Side-chain changes in a minibinder against DsrE

The target was the sulfur reduction protein DsrE from Cyanophyceae.

Target sequence: MTHYLILESRDPYDSADWGNIQEMVINLKRNGNNVTLFLLQNGVLPARKSTSFTKYFADLKKLEINILADFFSLQERGIQEISPSVEKSNIDQLIHMLFMPDTKTVWH

Starting minibinder: MDFEEKGIELKVDENKGVIIIKVKGVEIVVANSDQYDLVKEYDKYMREGKKEKAKEILKEMEKSGEFKDLLFLIKKIVEFLEENN

Predicted starting complex, target first:
């Protein structure tokens, strides 16, 4: 079983890229993979509590897609409260995940 | 950072239109990058042995915010490996 680690660093308001990543993570999960969506830098902005993306993250969580947000990136942007569907993480945990067996990493 | 000294490979997969980064057994696929054409030129110069031209391309890429974020992660990977030798 492959684990896909998907890194997102772009704010969806500044990029057409989010539609593509949403489709990709859902398709990967439906194909029987474990999927983690790791948000960092400006990619953490949609994880703010009460945004238009709150339902998006809830839907992904229902599909058992793991959603993590880098704590340092959140702190730099003054974000204290995040969607209940998103868990706080950090760069050290990301690095450890990169080295896990059967892991394929995609930066979006 | 000196990519060859640190064992970092930076190339393109033209069939998929993606950038491939390899760092000591870790592979990262970069999709939809505004740096694709520059990486393609870097890859070409490295294959031709024109390392000074390749370094010039790398310096141009370092001006991009997207590439700076990528370099930050690459640096953390290298630091992790060096600390756990």
């Amino acid at each position: 079983m492959t684990h896909y680690l998907i890194l997102e660093s772009r704010d969806p308001y500044d990029s057409a890229d989010w539609g593509n990543i949403q489709e990709m993570v859902i398709n990967l999960k439906r194909n029987g993979n474990n999927v983690t969506l790791f948000l960092l830098q400006n990619g953490v902005l949609p994880a703010r509590k009460s945004t238009s993306f709150t339902k998006y993250f809830a839907d992904l969580k229902k599909l058992e897609i793991n959603i993590l947000a880098d704590f340092f990136s959140l702190q730099e942007r003054g974000i204290q409260e995040i969607s209940p569907s998103v868990e706080k993480s950090n760069i050290d945990q990301l690095i450890h995940m990169l080295f896990m067996p059967d892991t394929k990493t995609v930066w979006h | 950072m000196d990519f060859e000294e640190k064992g970092i490979e930076l190339k393109v997969d033209e069939n998929k239109g993606v950038i491939i980064i390899k760092v000591k057994g870790v592979e990262i696929v970069v999709a939809n990058s505004d740096q694709y054409d520059l990486v393609k030129e870097y890859d070409k110069y490295m294959r031709e042995g024109k390392k000074e031209k390749a370094k010039e391309i790398l310096k141009e890429m370092e001006k991009s915010g997207e590439f700076k974020d990528l370099l930050f992660l690459i640096k953390k990977i290298v630091e992790f490996l060096e600390e756990n030798n």

All structures and effects on binding described here were computed by a model, not measured.

The first mutant carried I28Q, in the binder's third strand, and the model predicted greatly impaired binding. I28 had rested against the target's T105, whereas with glutamine the binder could not be placed reliably at all. A polar amide was probably a poor fit where the two proteins needed a nonpolar surface. The starting design remained the incumbent, the best design so far and the basis for the next mutant.

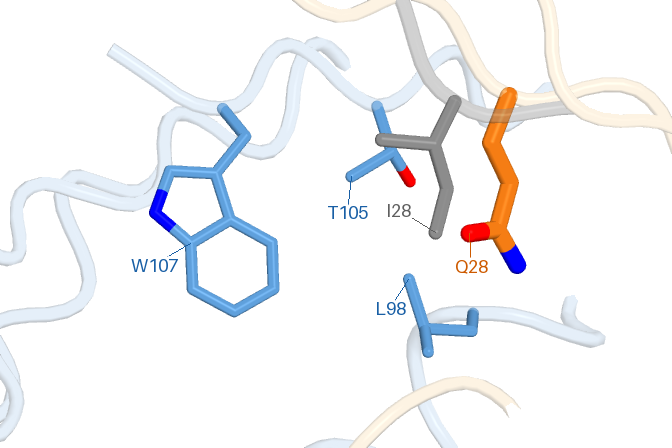
I28Q beside target L98, T105 and W107, with the old side chain in gray, the new one in orange and target residues in blue. Dashes in these pictures mark polar contacts in a single prediction; a bond that most other predictions lack is treated as absent in the text.

Relative to the incumbent, E27A/F80I left the predicted association about the same. Position 27, in the third strand, only grazed target T105 as either residue. In the third helix, F80 had touched target I95, H96 and F99, while isoleucine reached only I95, and the binder's F72 lost contact with target I91. The full reach of the ring seemed dispensable, but the pair offered no gain and was not kept.

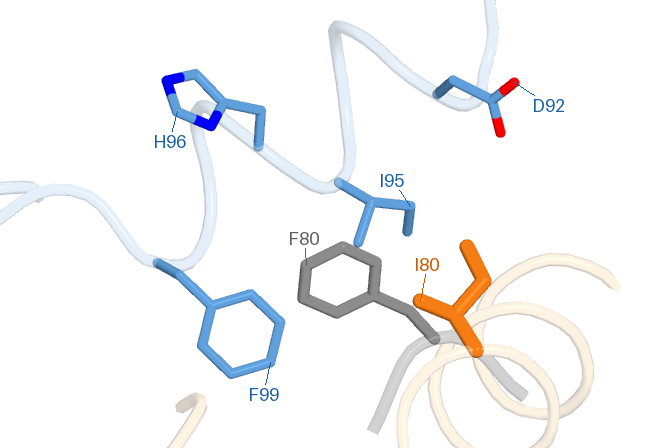
F80I with target D92, I95, H96 and F99.

The V29M/V30Y mutant was expected to bind more weakly than the incumbent. Both positions lay in the third strand. M29 preserved the backbone hydrogen bonds to target T105 and W107, and Y30 met W107 as valine had. The larger side chains may have crowded the paired strands, but the contacts did not explain the loss or show which change caused it.

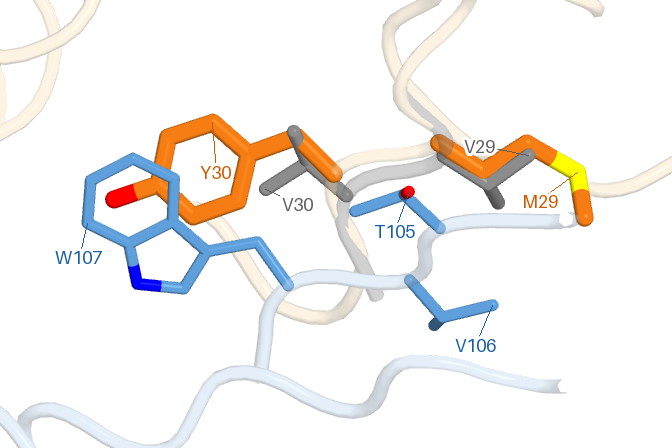
V29M/V30Y with target T105, V106 and W107.

For I28S, the model indicated severely impaired binding. Isoleucine's contact with target T105 gave way to a complex with no dependable arrangement. Serine is small and polar, so together with the glutamine result this suggested that position 28 needed nonpolar bulk.

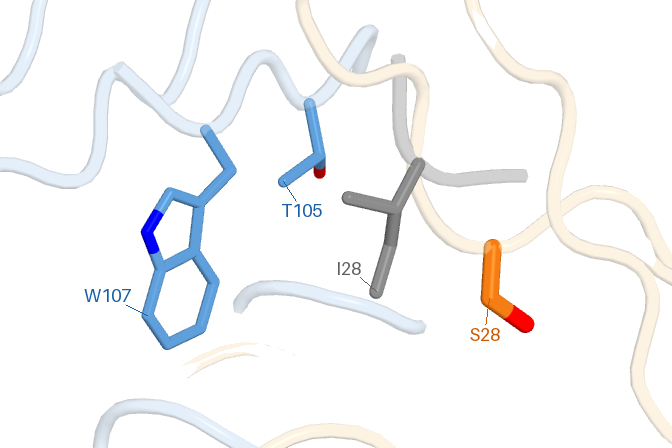
The I28S mutant laid onto the earlier design's pose, with target T105 and W107.

Compared with the incumbent, A31S made little difference to the modelled association. Alanine and serine at this third-strand position both formed a backbone hydrogen bond with target W107. Such a bond uses no side-chain atoms, which may be why exchanging one small residue for another mattered so little. Alanine stayed.

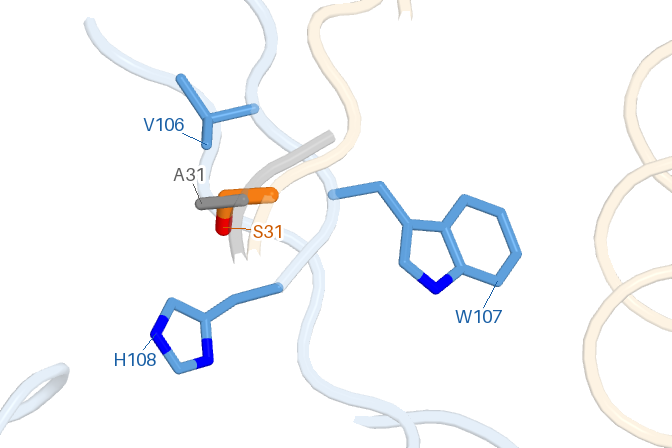
A31S with target V106, W107 and H108.

With I28V/V30L, the expected binding was weaker than the incumbent's. V28 still touched target T105, and L30 still touched target W107. Both changes preserved the strand's hydrophobic character, one removing a carbon and the other adding one, so shape may have mattered as well. Neither was tested alone, and the pair was dropped.

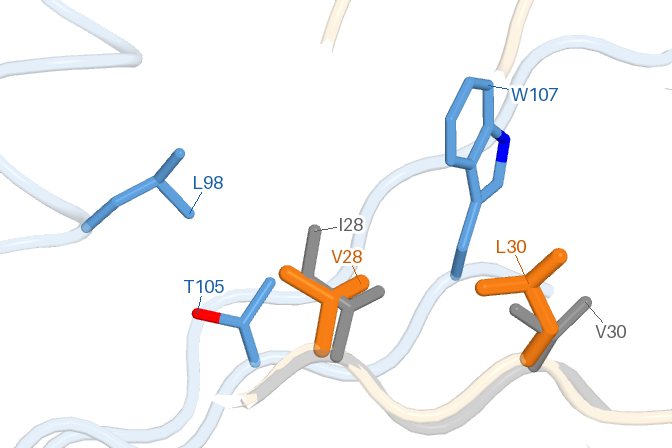
I28V/V30L with target L98, T105 and W107.

The prediction for V26H/K76W was impaired binding. In the third strand, V26 had contacted target L98 and F99, and histidine kept only F99. In the third helix, K76 had lain along target I91 and I95, and tryptophan kept only I91. Binder V23 and I28 gained contacts with target F99 and L98, respectively, while binder F72 and I77 lost theirs with I91 and L98. The two rings together may have unsettled the fit against this hydrophobic target helix.

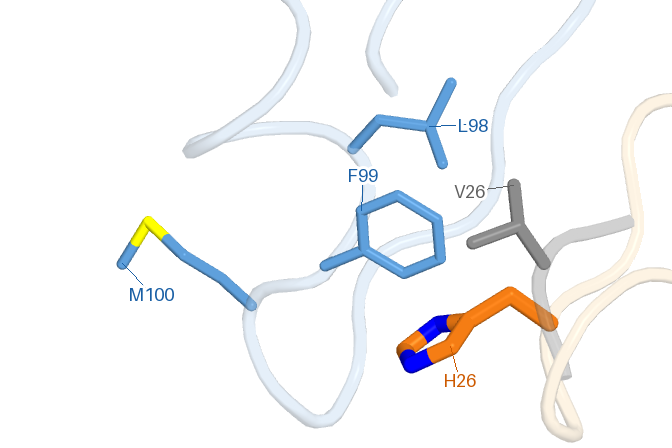
V26H with target L98, F99 and M100.

Relative to the incumbent, N32Q/L70Y greatly strengthened the predicted association. In the loop after the third strand, N32 had made a backbone hydrogen bond to target R10, whereas Q32 only brushed target R10, N20 and H108. In the third helix, Y70 took over leucine's contact with target W107. Binder I28 additionally reached target L98 and W107, while binder D69 lost W107. An aromatic neighbour may have enclosed the tryptophan better, although this mutant alone could not separate the two changes. It became the incumbent.

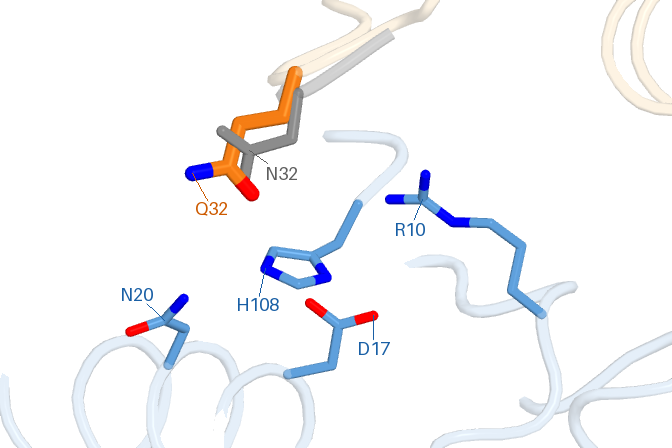
N32Q with target R10, D17, N20 and H108.

The A31I mutant was expected to bind more strongly than this new incumbent. Alanine had offered only its backbone hydrogen bond to target W107. Isoleucine kept that bond and added side-chain contacts with the target's I21, V106 and H108. Its branched, nonpolar side chain suits a strand and probably filled space that alanine and serine had left open. A31I was carried forward alongside N32Q/L70Y.

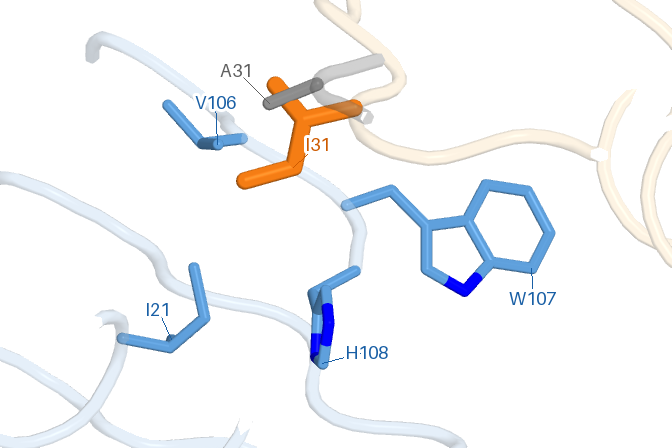
A31I with target I21, V106, W107 and H108.

For the reversal Q32N, the model returned essentially unaltered binding. In the incumbent, Q32 by now made a backbone hydrogen bond to target R10 and lay against target D17 and H108. Asparagine kept the R10 bond and exchanged the other contacts for a hydrogen bond to D17. Since either amide served, L70Y looked the likelier source of the earlier large gain. Q32 was retained.

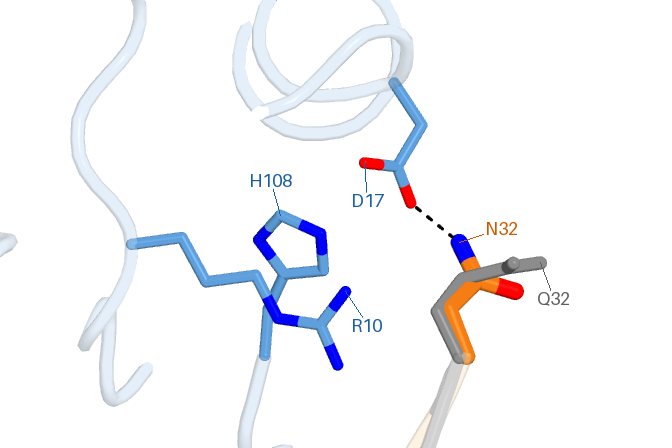
Q32N with target R10, D17 and H108.

Set against the incumbent, Q32N/K68R did not appreciably alter the computed association. N32 held the backbone bond to target R10 without glutamine's contacts to D17 and H108, and binder I31 picked up target M24. Position 68, in the third helix, had no lasting contact with the target as lysine or arginine, consistent with a neutral exchange of positive residues. Neither change was adopted.

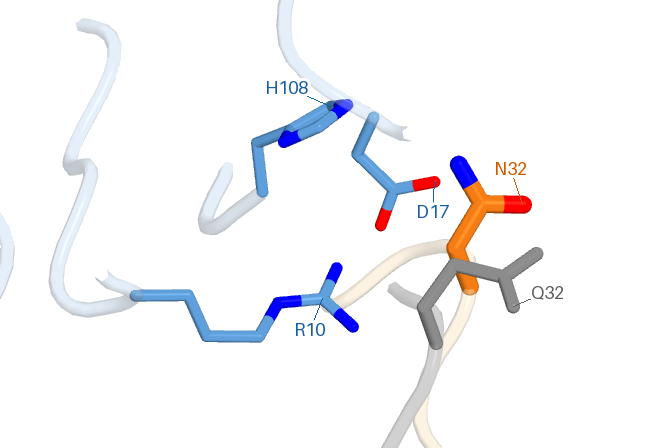
Q32N from the Q32N/K68R mutant, with target R10, D17 and H108.

For V26W/I31V, binding was expected to fall below the incumbent's. Tryptophan at position 26 touched target F99 but lost L98, as histidine had. Further along the strand, V31 kept the backbone bond and the contacts with target V106 and H108 but no longer reached target I21. Binder D69 regained target W107. Too much bulk at 26, too little reach at 31, or both could have been responsible.

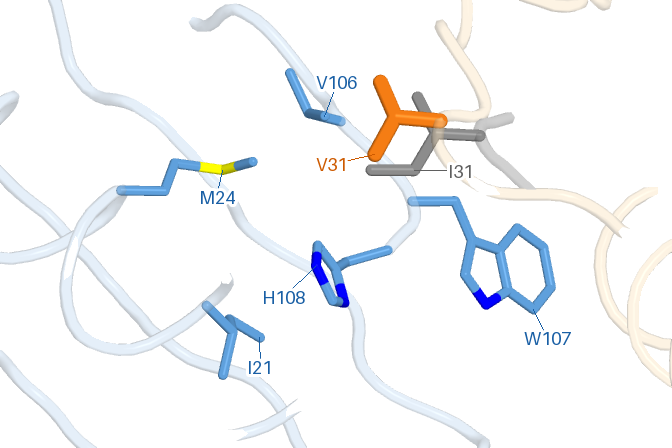
I31V with target I21, M24, V106, W107 and H108.

Modelling V39A gave roughly unchanged binding. This position in the first helix made no consistent contact with the target before or after, which probably explained the tolerance. Elsewhere, binder I31 gained target M24 and binder I28 lost target L98, with no evident net effect. The incumbent stood.

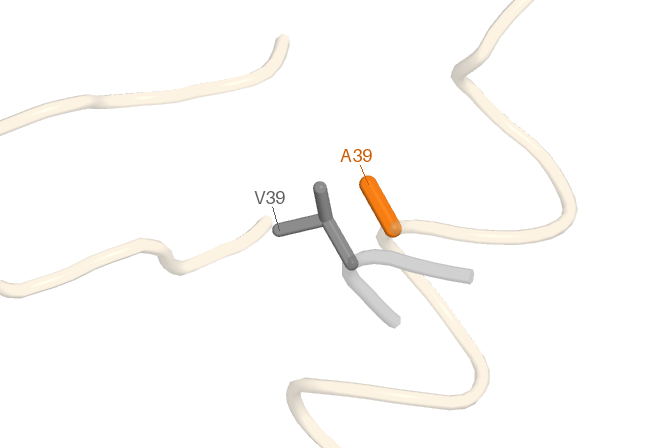
V39A, with no target residue near enough to be drawn.

Next to the incumbent, V29I/Q32L neither strengthened nor weakened the predicted association to any clear degree. I29 maintained the backbone pairing with target T105 and W107 and added a contact with V106. L32 reproduced glutamine's backbone bond to target R10 and its contacts with D17 and H108, suggesting that the loop did not need an amide side chain. An added contact did not guarantee a gain, and the pair was set aside.

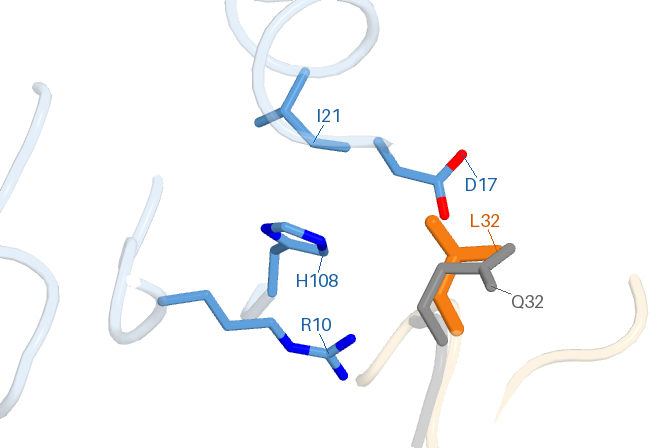
Q32L with target R10, D17, I21 and H108.

The F80R mutant was expected to bind on par with the incumbent. Arginine gave up phenylalanine's contacts with target H96 and F99, stayed against I95, and formed a salt bridge with target D92. Binder I77 also reached target I95, and binder I31 reached target M24. The charge pair may have offset the lost aromatic packing. F80 remained.

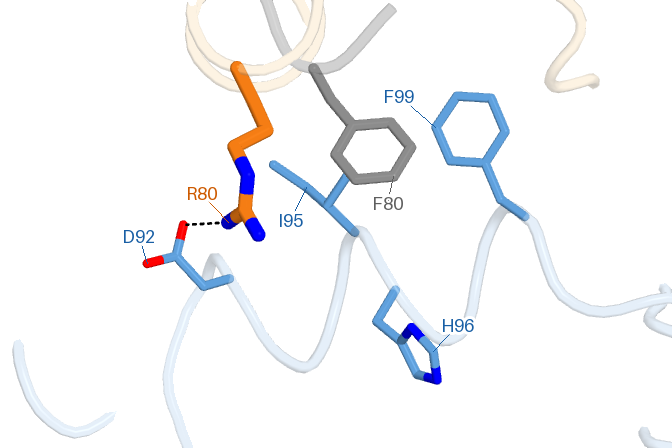
F80R with target D92, I95, H96 and F99.

The computed result for D37N/F80Y was binding much like the incumbent's. Position 37, in the first helix, had no stable target partner with or without its charge. Y80 covered target I95, H96 and F99 just as phenylalanine had, so the extra hydroxyl appeared to add little. These changes were not carried forward.

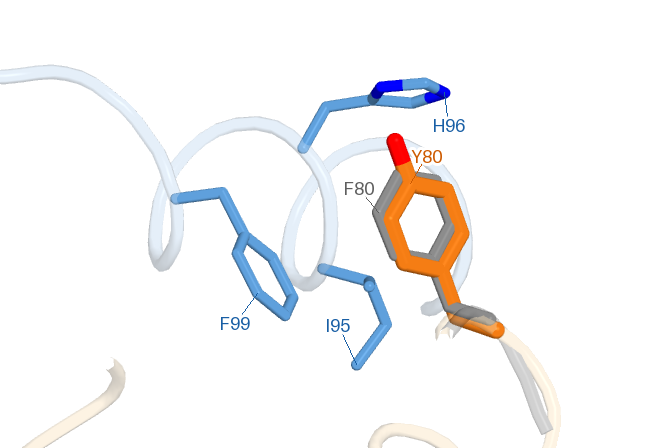
F80Y with target I95, H96 and F99.

Made again in the current incumbent, I28S weakened the predicted association. Isoleucine had contacted target L98, T105 and W107. Serine kept the latter two and hydrogen-bonded to W107, but lost L98. Binder V26 also lost L98 and binder D69 lost target Q41, while the binder's own I21 gained target W107 and its I31 gained target M24. The new bond apparently could not replace nonpolar packing. The penalty was milder than in the starting design, perhaps because the changes adopted since then helped hold the complex together.

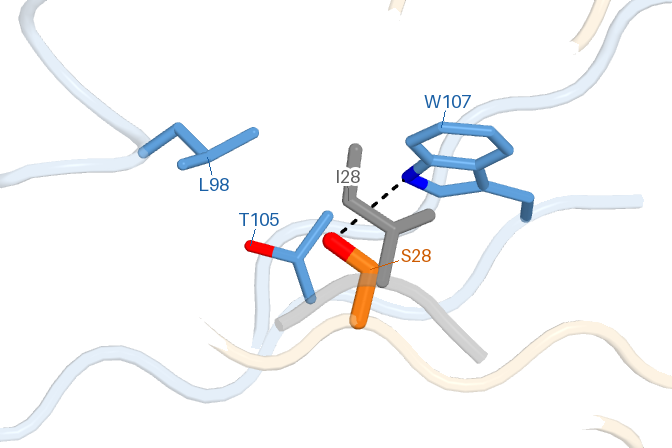
I28S with target L98, T105 and W107.

For D69S, the expected binding was level with the incumbent's. In the third helix, aspartate had touched target Q41, and serine touched target W107 instead. The trade suggested that neither the negative charge nor the Q41 contact was essential, and the change was not kept.

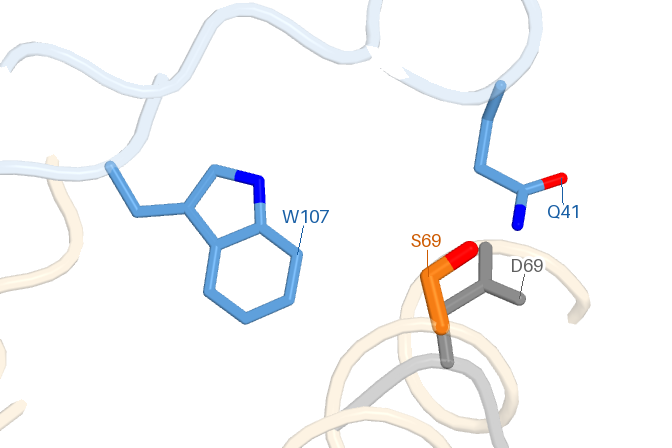
D69S with target Q41 and W107.

The best design overall was A31I/N32Q/L70Y, which was predicted to bind far better than the starting design and had a confidently modelled interface.

Final sequence: MDFEEKGIELKVDENKGVIIIKVKGVEIVVIQSDQYDLVKEYDKYMREGKKEKAKEILKEMEKSGEFKDYLFLIKKIVEFLEENN

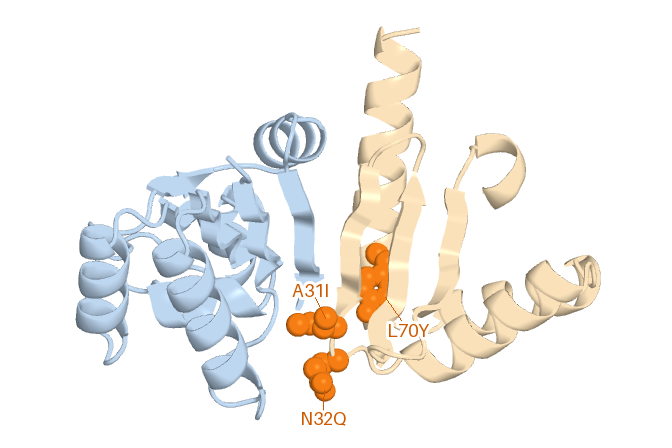
The whole final complex, with the target in pale blue, the binder in pale orange and the side chains changed by A31I/N32Q/L70Y as orange spheres.

Overall, the predictions favored a binder whose third strand paired with target T105 and W107 through the backbone at positions 29 and 31, with well-fitted nonpolar side chains around that pairing. Isoleucine was favored at binder position 28, against target L98, T105 and W107, and at position 31, where it reached target I21, V106 and H108. Binder V30, Y70 and L73 also surrounded target W107, with tyrosine at 70 the probable source of the largest gain. The target helix bearing I91, I95, L98 and F99 was covered by binder V26, F72, K76, I77, F80 and L81, a mostly hydrophobic set. Target R10 took a salt bridge from binder E66 and a backbone hydrogen bond from position 32.

The predictions left room for variety at binder position 32 (glutamine, asparagine or leucine) and position 80 (phenylalanine, tyrosine, isoleucine or arginine), and showed no gain from the changes tried at 27, 37, 39, 68 and 69. They argued most clearly against a polar residue at 28. They also disfavored mutants with rings at 26 or larger residues at 30, though those changes were only ever tested alongside others.